# Editing a nanobody against the ParE toxin

A tyrosine on one of the target's helices offers a binder both an aromatic ring to lean on and a hydroxyl to hydrogen-bond with. The target is ParE, the toxin of a type II parDE toxin-antitoxin system from Bacteroidia. All structures and outcomes here come from a prediction model, with no binding measured.

Target: MAYKVILDPAVSHDIEESIEWYNNAQSGLGIKFYRQVGIAIKTLQKNPFGFAIRYKSSRTVLVQKFPFMIHFFVDTEKEIIVVTAILHTSRNPELWGTME

Starting nanobody: QVQLVESGGGLVQAGGSLRLSCAASGRTFNIDVMGWFRQAPGKEREFVAAINLRISITYYADSVKGRFTISRDNAKNTVYLQMNSLKPEDTAVYYCAARDVFVEDPLDEDNYAYWGQGTQVTVSS

Numbering is sequential along each chain, with no antibody scheme. The tyrosine is the target's Tyr34, and all three nanobody CDR loops reach it. Each design edits the template, meaning the best sequence so far, and is compared with it. Edited positions always belong to the binder.

## 1. R54L, I55T

In CDR2, Arg54 hydrogen-bonds to the target's Ser12, forms a salt bridge with its Glu16 and rests on its Tyr34. Ile55 lies against target residues Ile19, Ile31 and Tyr34.

The design comes out ahead in the prediction and becomes the template. Leu54 keeps only the tyrosine contact, and Thr55 lets go of Ile19. In CDR1, Phe29 gains the target's Asp8, and Asn30 reaches its Val5 backbone and Ile6, while CDR3's Phe102 leaves the target's Leu7. The smaller side chains may let the nanobody settle differently, though neither edit can be credited alone.

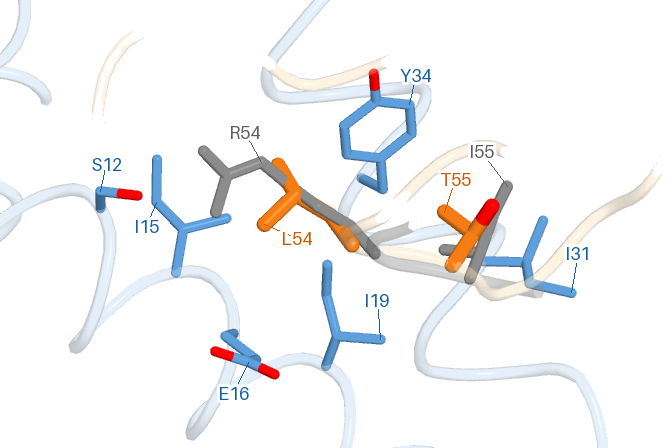
R54L and I55T near target Ser12, Glu16, Ile19, Ile31 and Tyr34, with old side chains gray, new ones orange and target residues blue. The close-ups each come from a single predicted structure, whose polar contacts are dashed; only those that persist from model to model count as bonds in the text.

## 2. N30M, T55F

Asn30 hydrogen-bonds to the target's backbone at Val5 and Leu7 and touches its Ile6. Thr55 sits on the target's Ile31 and Tyr34.

Predicted binding is much weaker, and the model cannot place the nanobody reliably. Methionine lacks the amide that pairs with an exposed strand, and phenylalanine may crowd the helix. Either could be responsible.

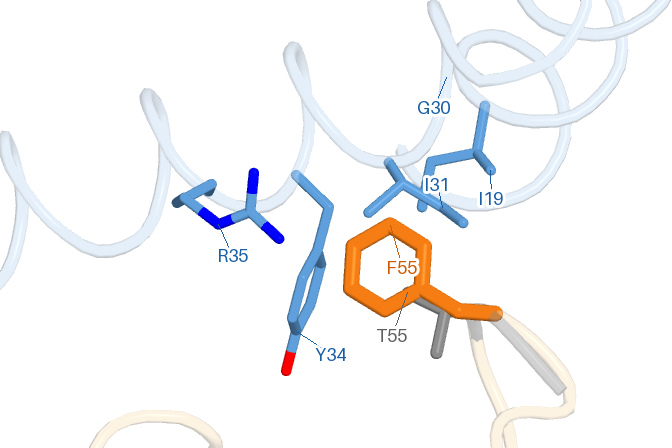
T55F, overlaid on the template's pose, near target Ile19, Ile31, Tyr34 and Arg35.

## 3. N30K, V101Y, Y114E

Asn30 holds the target's strand backbone. In CDR3, Val101 touches the target's Leu7 and Tyr114 hydrogen-bonds to its Lys4.

This design falls far behind in the prediction, with no dependable binding mode. Losing the Asn30 amide is again a suspect, but so are the extra bulk at 101 and the new charge at 114.

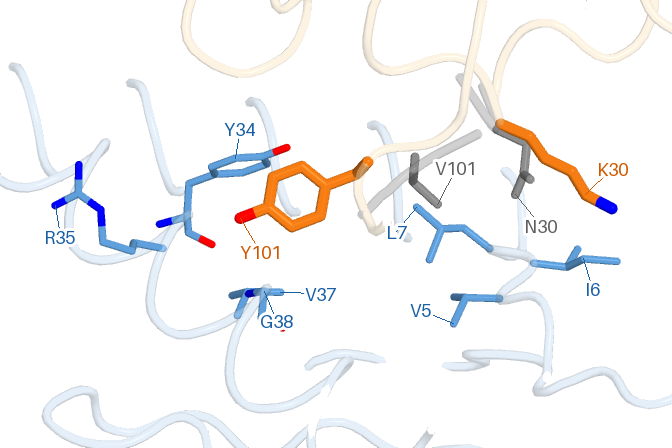
N30K and V101Y, overlaid on the template's pose, near target Val5, Ile6, Leu7 and Tyr34.

## 4. L54Q

Leu54 rests on the target's Tyr34, and glutamine gives it a polar tip.

The edit is expected to hurt badly, and the complex has no settled arrangement. An amide probably suits this spot poorly, since the tyrosine ring is flanked by the target's oily Ile15 and Ile19.

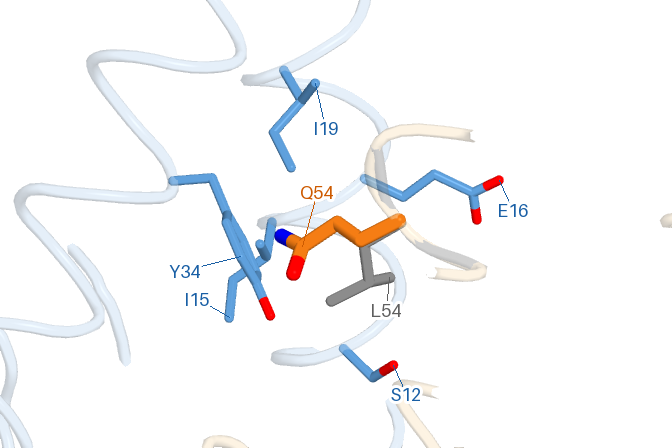
L54Q, overlaid on the template's pose, near target Ile15, Ile19 and Tyr34.

## 5. L54T

The same leucine, in contact with the target's Tyr34, becomes a short, branched threonine.

The design underperforms severely in silico, and its placement is uncertain. Together with glutamine, this suggests that position 54 needs substantial nonpolar surface.

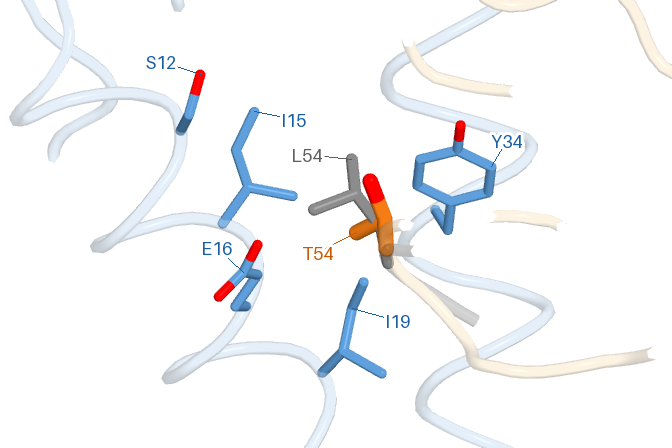
L54T near target Ile15, Ile19 and Tyr34.

## 6. D32E, I57L, Y114R

CDR1's Asp32 hydrogen-bonds to the target's Tyr34, Ile57 in CDR2 touches its Ile31, and Tyr114 bonds to its Lys4.

The nanobody is predicted to bind far more weakly, without a trustworthy pose. A longer acid may overshoot the tyrosine hydroxyl, and arginine could repel Lys4. These effects cannot be separated from that of reshaping residue 57.

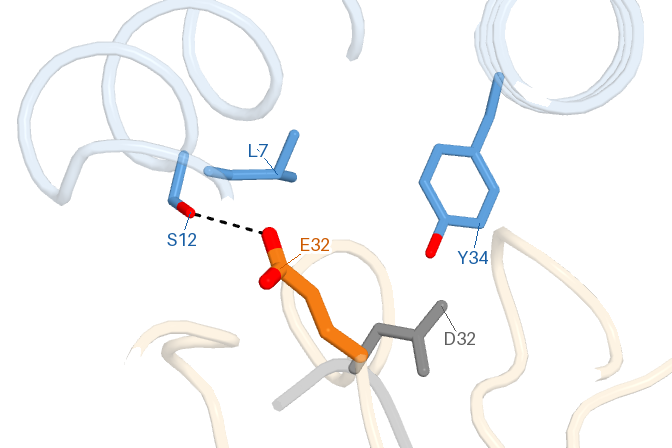
D32E near target Leu7, Ser12 and Tyr34.

## 7. L54F

Leu54, whose only partner is the target's Tyr34, becomes phenylalanine.

Predicted binding is stronger, and this is the new template. Phe54 spreads across target residues Ser12, Ile15, Glu16, Ile19 and Tyr34, and binder Asn52 now leans on the tyrosine too. Phe29 gives up the target's Asp8, and Phe102 its Ile15. The broad ring appears to fill a space between two helices that leucine leaves partly empty.

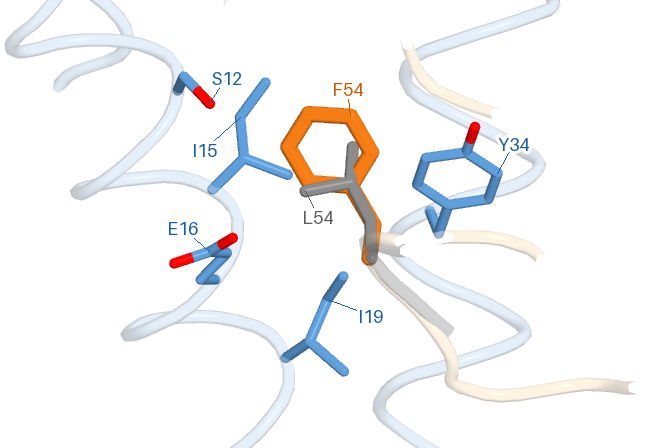
L54F among target Ser12, Ile15, Glu16, Ile19 and Tyr34.

## 8. I57G, F102Y

Ile57 covers the target's Ile31, while Phe102 nestles among its Tyr34, Val37, Gly38 and Ile41.

The pair comes out behind in the prediction. Gly57 has no lasting contact, and Tyr102 touches the target's Gln45 in place of the old patch. The hydroxyl may be unwelcome on that nonpolar surface, though uncovering Ile31 could also contribute.

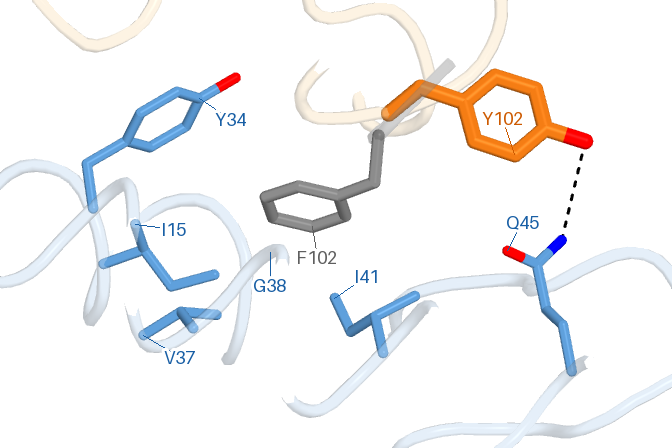
F102Y near target Tyr34, Val37, Gly38, Ile41 and Gln45.

## 9. E104D, D110N

In CDR3, Glu104 only grazes the target's Lys42, and Asp110 has no regular partner on the target.

Predicted binding is essentially unchanged, so the template stays. Asp104 forms a salt bridge with Lys42, and Asn110 remains uninvolved. An exposed ion pair may gain little because water already stabilizes both charges.

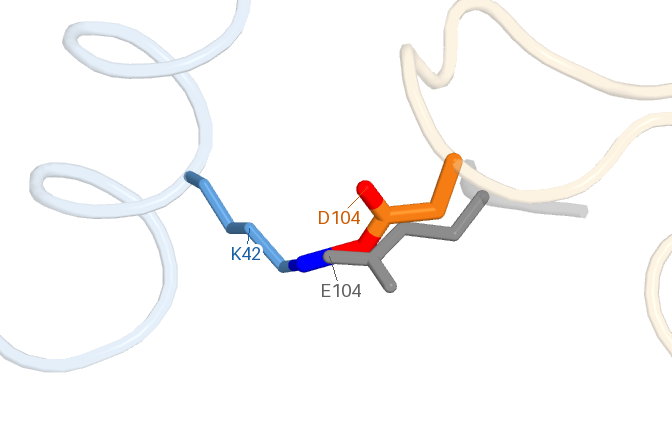
E104D beside target Lys42.

## 10. S56G, R99A, E104D

Neither Ser56 in CDR2 nor Arg99 in CDR3 holds on to the target, and Glu104 just brushes its Lys42.

The design outperforms the template in silico, and all three edits carry forward. Asp104 again pairs with Lys42, while Gly56 and Ala99 make no stable contact. That bridge brought no net gain in design 9, so contacts alone do not explain the result. Altered loop shape is one possibility.

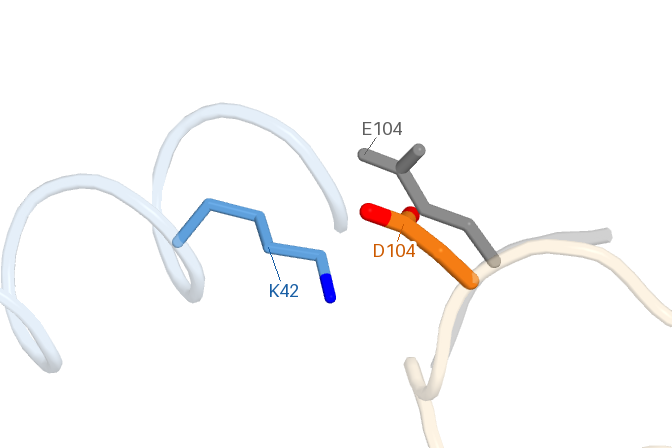
E104D and the target's Lys42.

## 11. D32V, D104Y

Asp32 bonds to the target's Tyr34, and Asp104 pairs with its Lys42.

Replacing both is expected to hurt greatly, and no convincing complex emerges. Valine cannot accept the tyrosine's hydrogen bond, and Tyr104 has no charge to offer the lysine. Which loss matters more is unresolved.

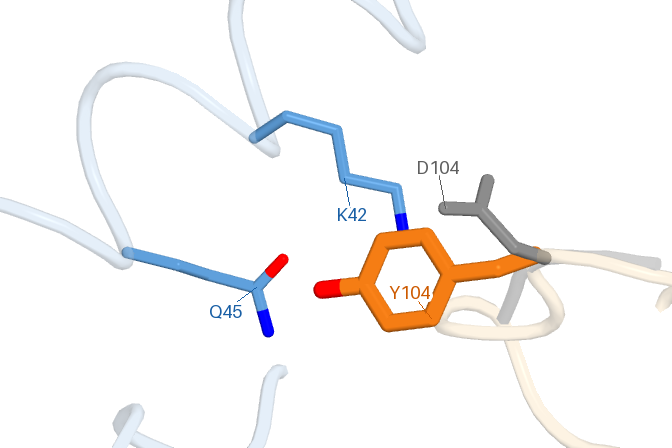
D104Y, overlaid on the template's pose, near target Lys42 and Gln45.

## 12. F29H, F54P

Phe29 lies on the target's Pro9, and Phe54 spans the space between its helices.

The design underperforms in silico. His29 keeps Pro9 and adds hydrogen bonds to the target's Leu7 and Ser12, but Pro54 reaches only Tyr34. The shrunken footprint at 54 is a plausible cause, although it is not tested alone.

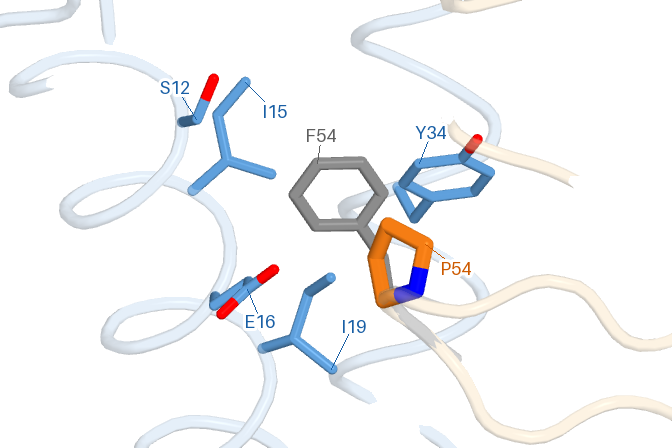
F54P near target Ser12, Ile15, Glu16, Ile19 and Tyr34.

## 13. F54R, T55I

These edits restore the starting residues. Phe54 currently covers the target from Ser12 to Ile19 as well as Tyr34, and Thr55 touches its Ile31 and Tyr34.

The result is predicted to bind more weakly. Arg54 recovers the salt bridge to the target's Glu16 and touches Tyr34, while Ile55 regains Ile19. Arginine's charge and long carbon stem may make it serviceable here, but the combination seems a poorer fit than phenylalanine with threonine.

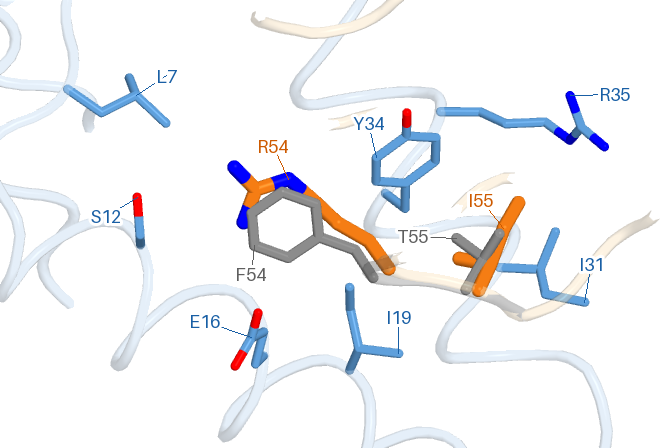
F54R and T55I near target Glu16, Ile19, Ile31 and Tyr34.

## 14. V33T, I57V

Val33 in CDR1 has no persistent target contact, and Ile57 rests on the target's Ile31.

This design is predicted to bind more tightly and takes over as the template. Val57 keeps Ile31, Thr33 stays off the target, and binder Asn52 loses its hydrogen bond and packing with the target's Tyr34. Nothing in these contacts accounts for the gain.

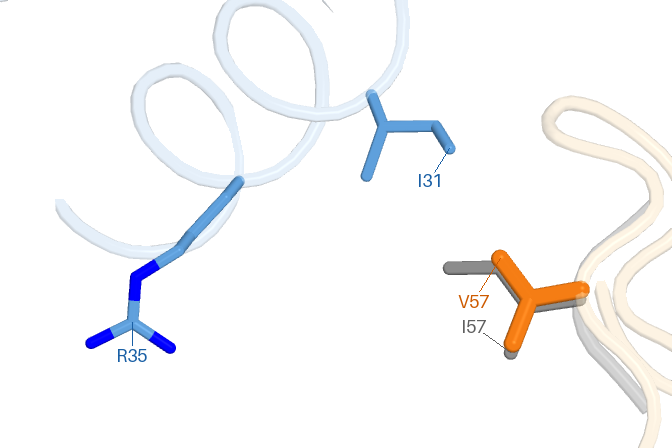
I57V near target Ile31 and Arg35.

## 15. N52F, V57I

CDR2's Asn52 now scarcely meets the target's Tyr34, and Val57 touches its Ile31.

The prediction puts this design far behind. Ile57 still reaches Ile31, but Phe52 finds no steady partner. Earlier templates tolerate Ile57, so suspicion falls on the bulky ring, which may distort the loop.

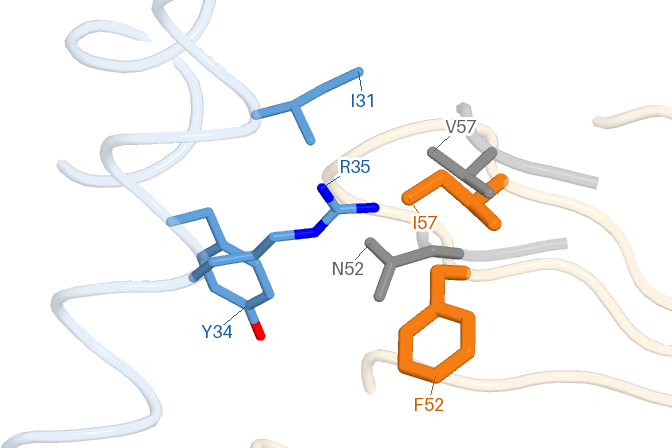
N52F and V57I near target Ile31, Tyr34 and Arg35.

## 16. F29Y

Phe29 lies against the target's Leu7 and Pro9.

The design comes out about level in the prediction and is not kept. Tyr29 retains Pro9 but loses Leu7, suggesting that either ring serves here.

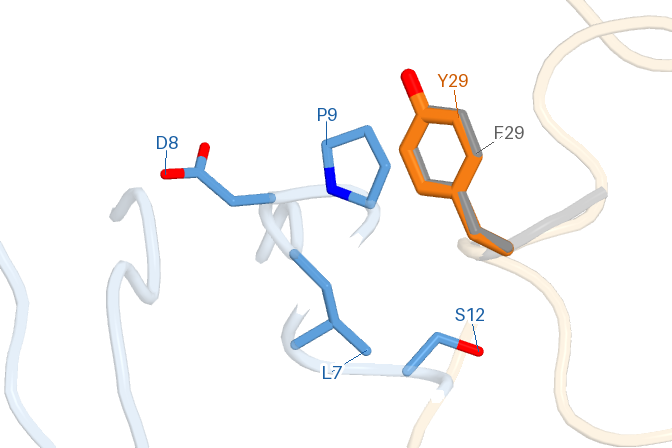
F29Y near target Leu7, Asp8, Pro9 and Ser12.

## The resulting nanobody

Design 14 is the best overall, carrying V33T, R54F, I55T, S56G, I57V, R99A and E104D. It comes out far ahead of the start in the prediction, with moderate confidence in the modelled interface.

Final sequence: QVQLVESGGGLVQAGGSLRLSCAASGRTFNIDTMGWFRQAPGKEREFVAAINLFTGVTYYADSVKGRFTISRDNAKNTVYLQMNSLKPEDTAVYYCAAADVFVDDPLDEDNYAYWGQGTQVTVSS

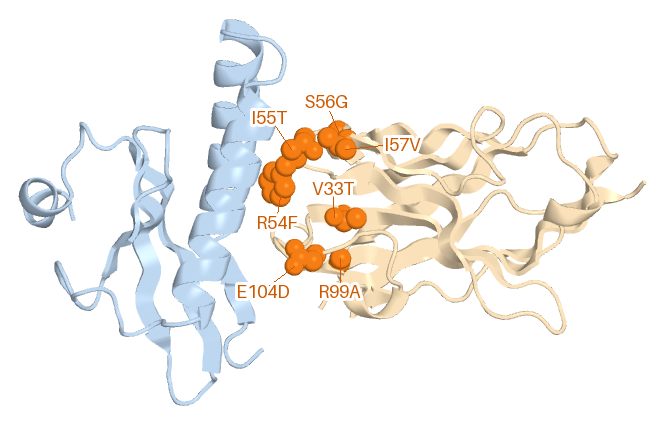
The whole final complex, with the target pale blue, the binder pale orange and side chains that differ from the start as orange spheres.

## What this target wants

The predictions favor nonpolar cover around the target's Tyr34. The clearest preference is a large hydrophobic ring at binder position 54, reaching the target's Ile15 and Ile19. Binder Phe102 covers the target's Val37, Gly38 and Ile41, while compact Thr55 and Val57 meet its Ile31. Either phenylalanine or tyrosine at binder position 29 suits the target's Pro9.

The favored designs also keep short polar side chains: binder Asn30 for the target's strand backbone and Asp32 for its Tyr34. Binder Asp100 and Asp104 pair with the target's Lys4 and Lys42, although the latter bridge shows no clear benefit of its own.

The predictions argue most directly against glutamine or threonine at binder position 54. Replacing Asn30 or Asp32, adding bulk at 52 or 55, and adding a hydroxyl at 102 also look risky, though each is seen only alongside other edits.